Minibinder variants against the SCP2 domain-containing protein from Chloroflexota

The target is an SCP2 domain-containing protein from Chloroflexota, and the binder is a 90-residue minibinder.

Target sequence: MLPYTTPEWLEAVGKNYKANPDNQNKTFKGMNIFLSFRVLADQNLGIDKDIYFSLHLKDGALQDDSILLSQATAEEKSDFILSATPQAWKKVIRKEQGFVSAFMTGKIKLDKGLAPRILALASKSAAVIEPFYKVDTEWPQDMSPQRLEQYRAQLKDIREKLKI

Starting binder sequence: MSELEKLFIRLAEKYVEKAAPLLKKLENGEELTPEEKKIVAENVAKVAIAVMFPGDGEGEPEEALNKGLNFLKEKGFSEKVAEKVRKLFQ

The structures here are computed models, and each outcome is a predicted change in binding; nothing was measured.

1. The first variant carried one change, K38E, on the starting design, which was the first incumbent. It brought no predicted change to speak of, and the incumbent stayed. Position 38 is on the binder's helix 2. Lys38 had no lasting contact with the target, while Glu38 made only slight contact with the target's Gly113, Leu114 and Ala115. Reversing the charge therefore altered little at the interface, which probably explains the flat result.

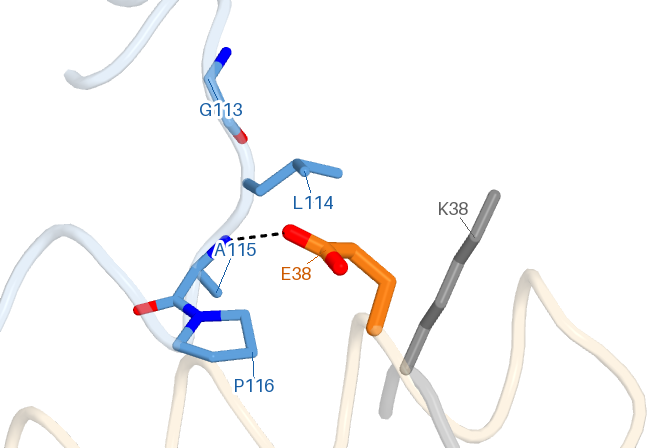
Close-up of K38E, with the old side chain in gray, the new one in orange and the target's Gly113, Leu114, Ala115 and Pro116 in blue. Dashes in these pictures mark polar contacts in a single prediction; the text goes by what most predictions agree on, which may be fewer bonds.

2. The second variant combined E5Q on helix 1 with E42M on helix 2. It gave a predicted gain and became the incumbent. Residue 5 touched nothing on the target before or after. At position 42, Glu had rested against the target's Ala115; Met kept that contact and added Leu110. A nonpolar side chain probably suits these two nonpolar neighbors better than a charged one, although the two changes were not tested apart.

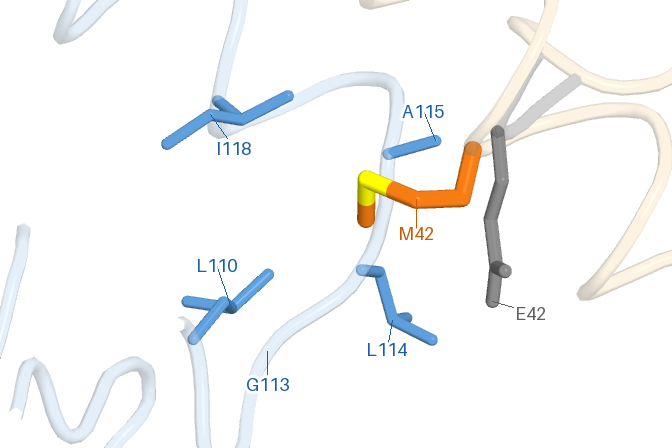
Close-up of E42M beside the target's Leu110, Gly113, Leu114, Ala115 and Ile118.

3. Four changes came next: L11V on helix 1, A41L and F53L on helix 2, and D56E in the loop that follows. The result was a large predicted loss, so the incumbent stayed. Val11 still met the target's Met104, and Leu41 gained contact with Pro116. Leu53 touched Ala122 as well as Ser123, which Phe53 had already contacted. Asp56 had lain against Gly98 and hydrogen-bonded to the backbone of Phe99; Glu56 hydrogen-bonded to Ser125 instead. Since contacts were gained as well as lost, they do not explain the size of the drop or single out one change.

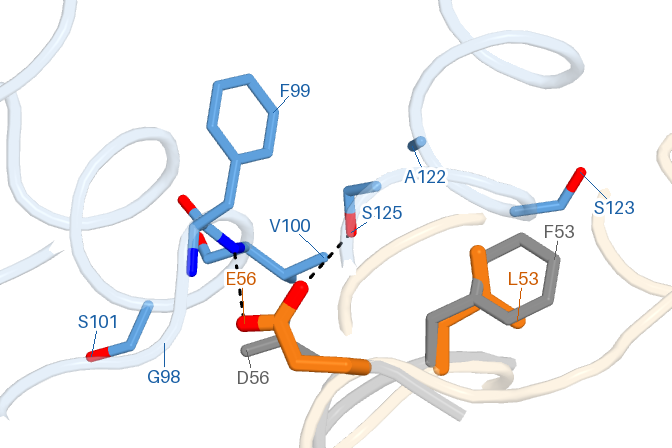
Close-up of D56E and F53L with the target's Gly98, Phe99, Val100, Ser101, Ala122, Ser123 and Ser125.

4. A45E and I49K, both on helix 2, were made together. They produced a large predicted loss, and the incumbent was kept. Ala45 had sat against the target's Leu119, and Ile49 had touched Met104, Leu119 and Ala122. The model could not place this variant reliably, so its new contacts cannot be read. The likely reason is charge: both changes put a charged group where small or nonpolar side chains had met a nonpolar surface. The two effects cannot be separated.

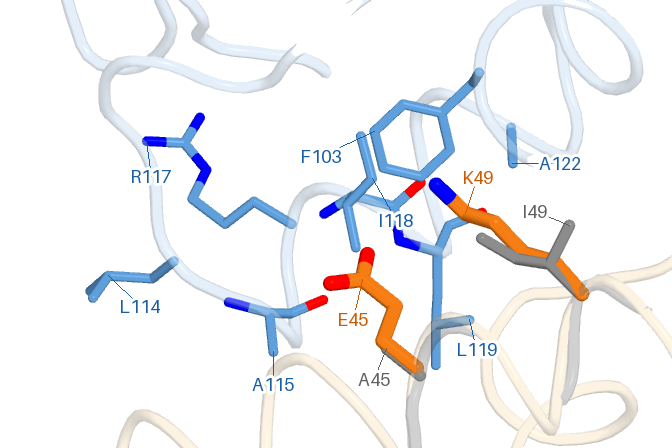
Close-up of I49K and A45E, with the variant laid onto the earlier design's pose, near the target's Phe103, Leu114, Ala115, Arg117, Ile118, Leu119 and Ala122.

5. This variant paired G59D, in a loop, with L88F, on helix 4. It came out as a predicted loss and did not displace the incumbent. Residue 59 grazed the target's Ser123 both before and after, and residue 88 did the same with Pro116. The contacts offer no explanation, and the variant does not show which change was responsible.

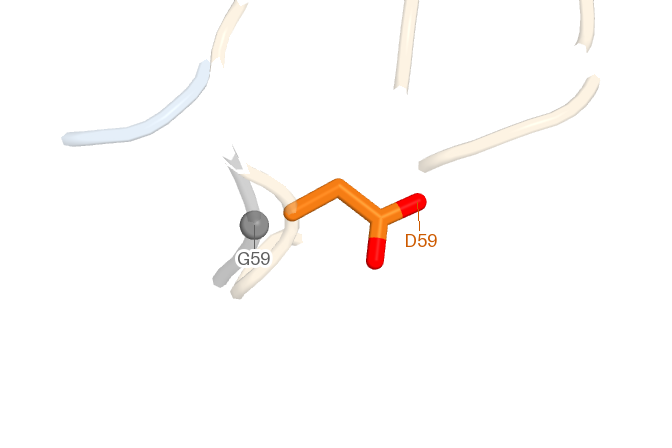
Close-up of G59D, where no target residue is close enough to be drawn.

6. F8Y and L11M on helix 1 were joined by E58L and G59N in the loop. Together they gave a predicted loss, leaving the incumbent in place. Phe8 had covered the target's Val100, Ser101 and Met104, whereas Tyr8 kept only Met104. Met11 held Met104 and added Thr105. Leu58 gained Ala122, firmer contact with Ser123 and a hydrogen bond from its own backbone to Ser123, while Asn59 still only brushed Ser123. Nearby, Ala48 gained Leu119, and Phe53 exchanged Ser123 for Val100. The reduced reach of residue 8 may have outweighed the additions, but the changes were not separated.

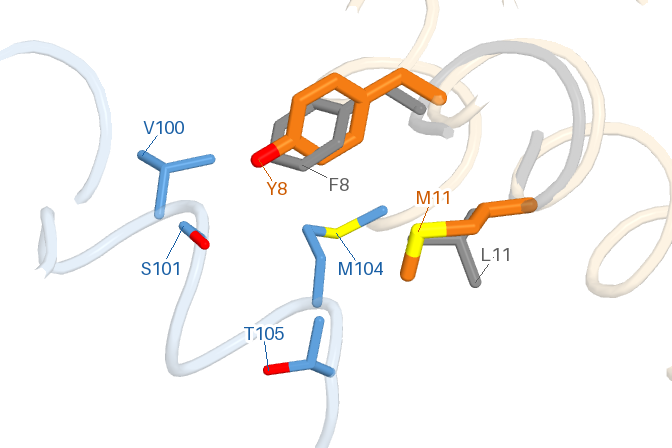
Close-up of F8Y and L11M with the target's Val100, Ser101, Met104 and Thr105.

7. The next four changes were Y15V on helix 1, M42Q on helix 2, G59H in the loop and L88M on helix 4. They led to a large predicted loss, and the incumbent stood. Tyr15 had lain against the target's Met104 and hydrogen-bonded to its backbone, and Met42 had touched Leu110 and Ala115. Residues 59 and 88 had made only marginal contact, with Ser123 and Pro116 respectively. No trustworthy placement was obtained for the variant. Valine's side chain cannot form a hydrogen bond as tyrosine's can, so losing that bond is a plausible part of the cause, though not an isolated one.

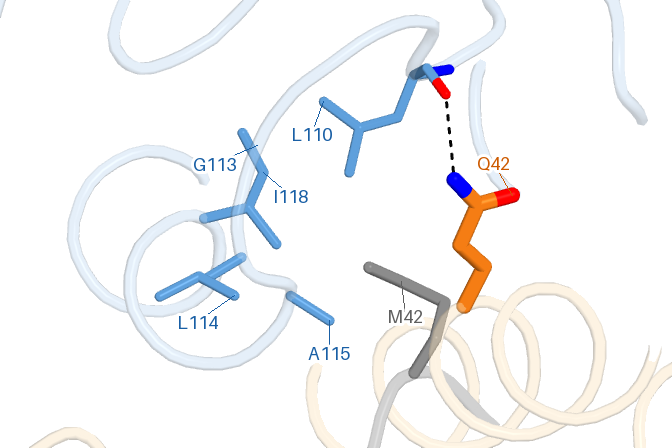
Close-up of M42Q with the target's Leu110, Gly113, Leu114, Ala115 and Ile118.

8. F8Y appeared again, this time with M42D. The pair gave a predicted loss, and the incumbent was retained. Tyr8 stayed against the target's Val100 and Ser101 and hydrogen-bonded to the backbone of Ser101, but it lost Met104. Asp42 lost Leu110 and kept only slight contact with Ala115, where Met42 had touched both. A short, charged side chain is probably a poor match for that nonpolar pair. How much Tyr8 contributed is unknown.

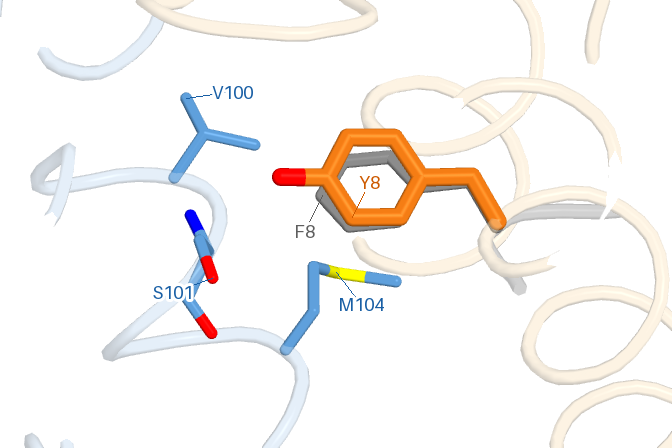
Close-up of F8Y with the target's Val100, Ser101 and Met104.

9. L4E, L7F and F8W on helix 1 were combined with V51L on helix 2. This variant showed a predicted gain and became the new incumbent. Trp8 covered the same target residues as Phe8: Val100, Ser101 and Met104. Phe7 lay firmly against Thr105, which Leu7 had only grazed. Glu4 gave up a slight contact with Ser101, and residue 51 touched nothing before or after. Elsewhere, Asp56 gained contact with Phe99 and a hydrogen bond to Ser125, while Leu11 lost its contact with Met104. The larger aromatic side chains at 7 and 8 may account for the gain, but no variant isolated them.

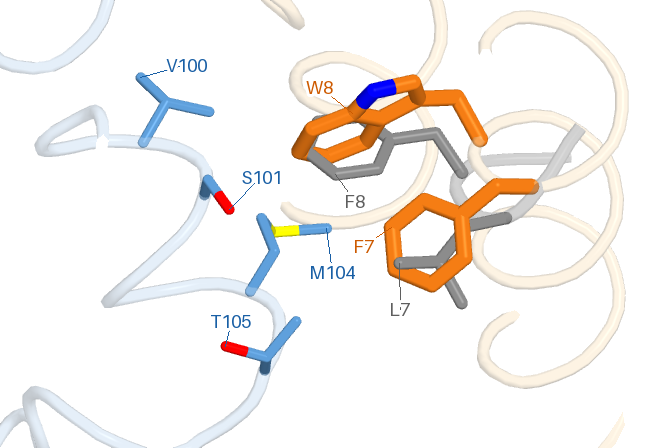
Close-up of F8W and L7F with the target's Val100, Ser101, Met104 and Thr105.

10. I49Y on helix 2, G57F and E58M in the loop, and P61G on helix 3 were changed at once. A large predicted loss followed, with no change of incumbent. Ile49 had touched the target's Val100, Met104, Leu119 and Ala122, and Pro61 had rested on Leu119, Ala120 and Ser123. Gly57 had skimmed Ala122 and Ser123, and Glu58 had skimmed Ser123. The model gave no dependable placement for the variant. Tyr49 and Phe57 are much bulkier than the residues they replaced, so crowding is one possible cause.

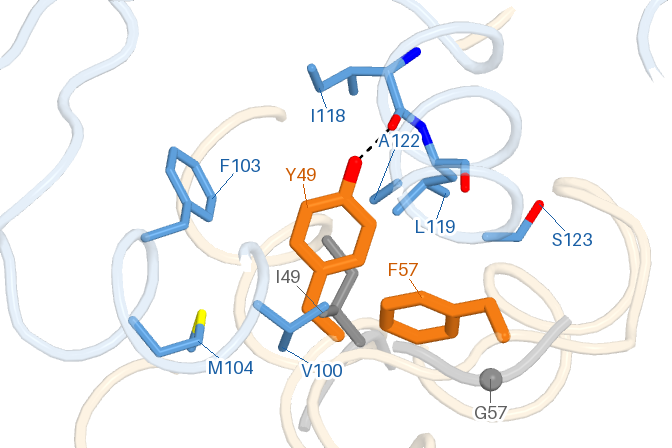
Close-up of I49Y and G57F with the target's Val100, Phe103, Met104, Ile118, Leu119, Ala122 and Ser123.

11. I49V was made together with G59L. The outcome was a predicted loss, and the incumbent remained. Val49 kept the target's Met104 and Ala122 but gave up Val100 and Leu119, as might be expected of a smaller side chain. Leu59 made no more of Ser123 than Gly59 had. Around them, Leu11 gained Met104 and Phe53 exchanged Ser123 for Val100, while Asp56 lost Gly98 and its hydrogen bond to the backbone of Phe99. The shorter reach at 49 is a reasonable explanation, but Leu59 cannot be ruled out.

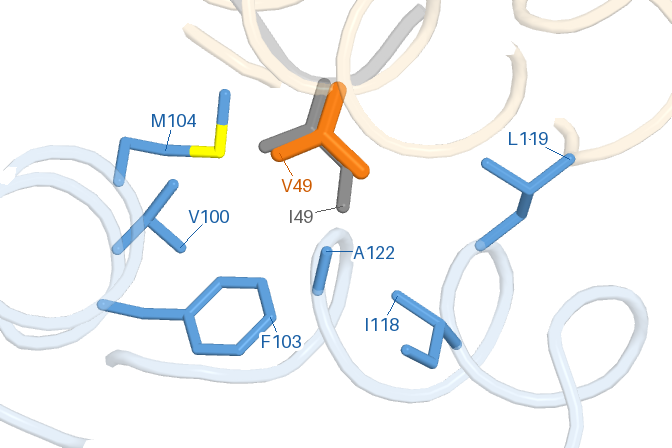
Close-up of I49V with the target's Val100, Phe103, Met104, Ile118, Leu119 and Ala122.

12. This variant held M42K on helix 2, E58K in the loop, P61Y on helix 3 and F89I on helix 4. It suffered a large predicted loss, so the incumbent did not change. Lys42 kept the target's Ala115 but lost Leu110. Lys58 reached Ala126, and Tyr61 held Leu119 and Ala120 without Ser123. Ile89 kept Pro116 but lost Ala115 and Leu119. Leu11, Ala41 and Ala48 gained Met104, Pro116 and Leu119 respectively, while Phe53 lost Ala122 and Ser123, and Asp56 lost its hydrogen bond to the backbone of Phe99. Less nonpolar contact at 42 and 89 fits the result, though the shares are unknown.

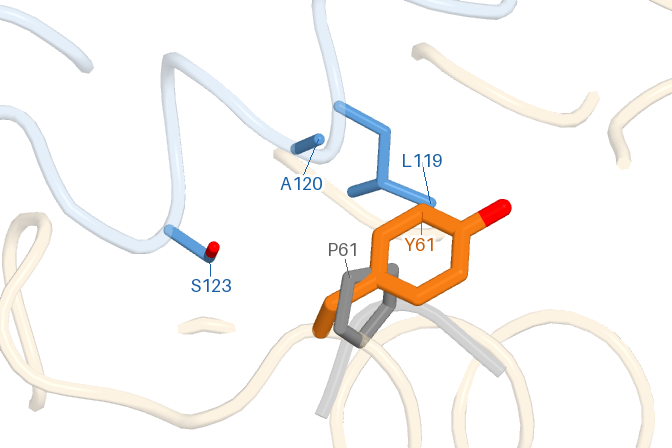
Close-up of P61Y with the target's Leu119, Ala120 and Ser123.

13. L11G and Y15F on helix 1 were tried with E58K in the loop and L65F on helix 3. The prediction was a large loss, and the incumbent held. Gly11 lost the slight contact Leu11 had made with the target's Met104, while Phe15 still rested on that residue. Lys58 lost Glu58's light touch on Ser123, and residue 65 only grazed Leu119 in either form. Ala45 gained Ala115, Ile49 gained Phe103 and Phe53 gained Val100, but Asp56 lost its contacts with Gly98 and Phe99. These mixed shifts do not explain so large a drop.

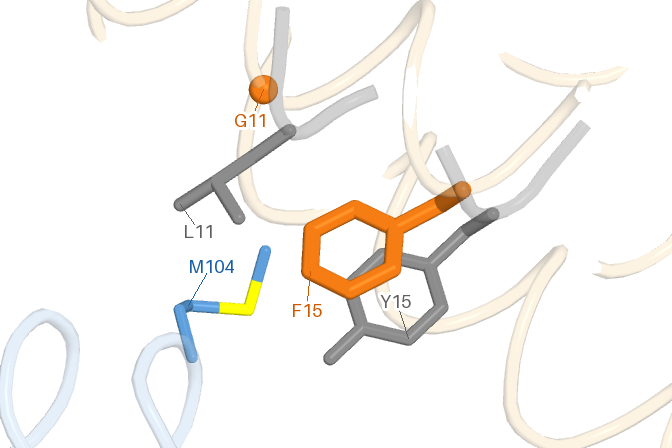
Close-up of Y15F and L11G with the target's Met104.

14. F89I was made alone, on helix 4. It gave a predicted loss, and the incumbent stayed. Phe89 had lain against the target's Ala115, Pro116 and Leu119; Ile89 made only light contact with Pro116 and Leu119 and none with Ala115. Here the effect belongs to a single change. The likely reason is size: isoleucine is smaller than phenylalanine and lacks its broad aromatic ring.

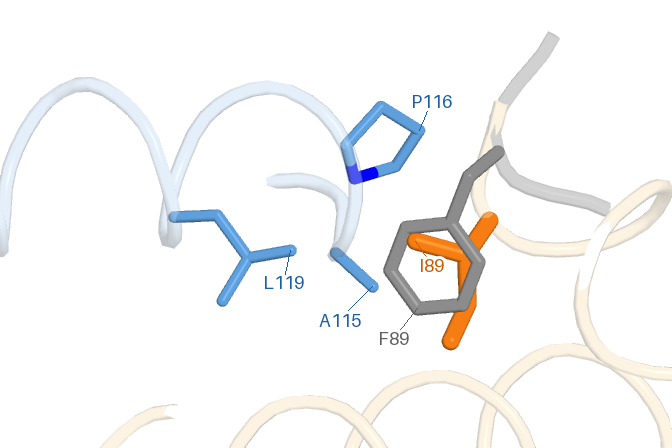
Close-up of F89I with the target's Ala115, Pro116 and Leu119.

15. P54M was also made alone, near the end of helix 2. It brought a large predicted gain and replaced the incumbent. Pro54 had only skimmed the target's Val100, and Met54 had no lasting contact at all, so the benefit did not come from a new contact of its own. Leu11 gained Met104, Met42 gained Leu114 and Ala45 gained Ala115. Phe53 lost Ser123, and Asp56 lost Gly98 and its hydrogen bond to the backbone of Phe99. The change may have acted by resettling its neighbors, but the contacts do not establish why.

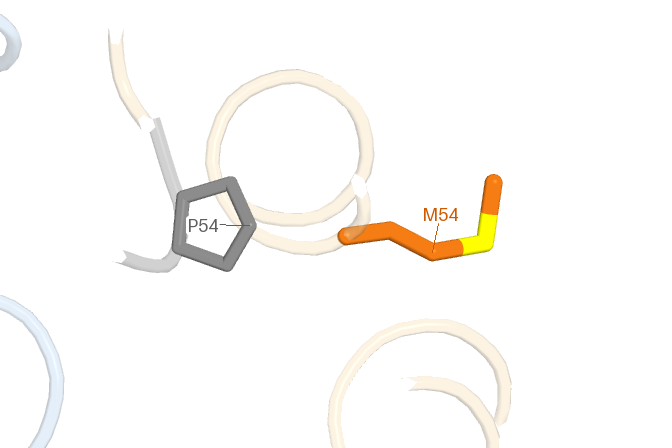
Close-up of P54M, with the old binder laid onto the new pose and no target residue close enough to be drawn.

The best design overall was this last incumbent, which carried L4E, E5Q, L7F, F8W, E42M, V51L and P54M. It showed a large predicted gain over the starting design.

Final binder sequence: MSEEQKFWIRLAEKYVEKAAPLLKKLENGEELTPEEKKIVAMNVAKVAIALMFMGDGEGEPEEALNKGLNFLKEKGFSEKVAEKVRKLFQ

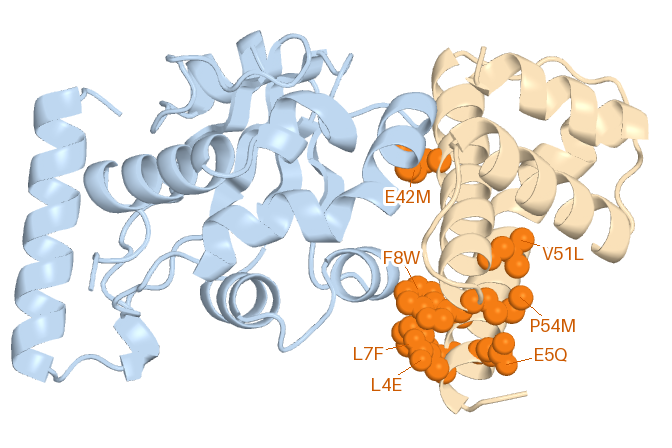
The whole final complex, with the target in pale blue, the binder in pale orange and the side chains that differ from the start as orange spheres.

What this target wants from a binder

The predictions favor a largely nonpolar face built from the binder's helices 1 and 2, with support from helices 3 and 4. In the final model, Trp8, Leu11 and Tyr15 met the target's Met104, and Trp8 also covered Val100 and Ser101. Large aromatics are favored at 7 and 8, though they were tested only together with other changes; both variants with Tyr8 lost. At 15, tyrosine is the safer choice, since Val and Phe appeared only in losing combinations. The same holds for leucine at 11 against Val, Met and Gly.

On helix 2, position 42 favors methionine, near Leu110, Leu114, Ala115 and Ile118. Glu was replaced in a winning pair, and Gln, Asp and Lys all sat in losing variants. Position 49 favors isoleucine: Lys, Tyr and Val each came with a loss, which suggests that charge, excess bulk and a shorter side chain are all risky there. Ala45 is best kept small and uncharged, on the evidence of one combined variant.

Position 89 has the clearest lesson, because F89I was tested alone: a large aromatic is favored against Ala115, Pro116 and Leu119. Proline at 61 is worth keeping, since Gly and Tyr appeared only in large losses, though never alone. Gly59 is also best left as it is; four replacements all came in losing combinations, without a contact that explains why.

Two cautions remain. Extra contacts did not guarantee a gain, as Leu58 showed. Nor did a gain require direct contact, since P54M, tested alone, brought a large one without touching the target steadily. Away from the nonpolar center, charge may matter little, as K38E suggested.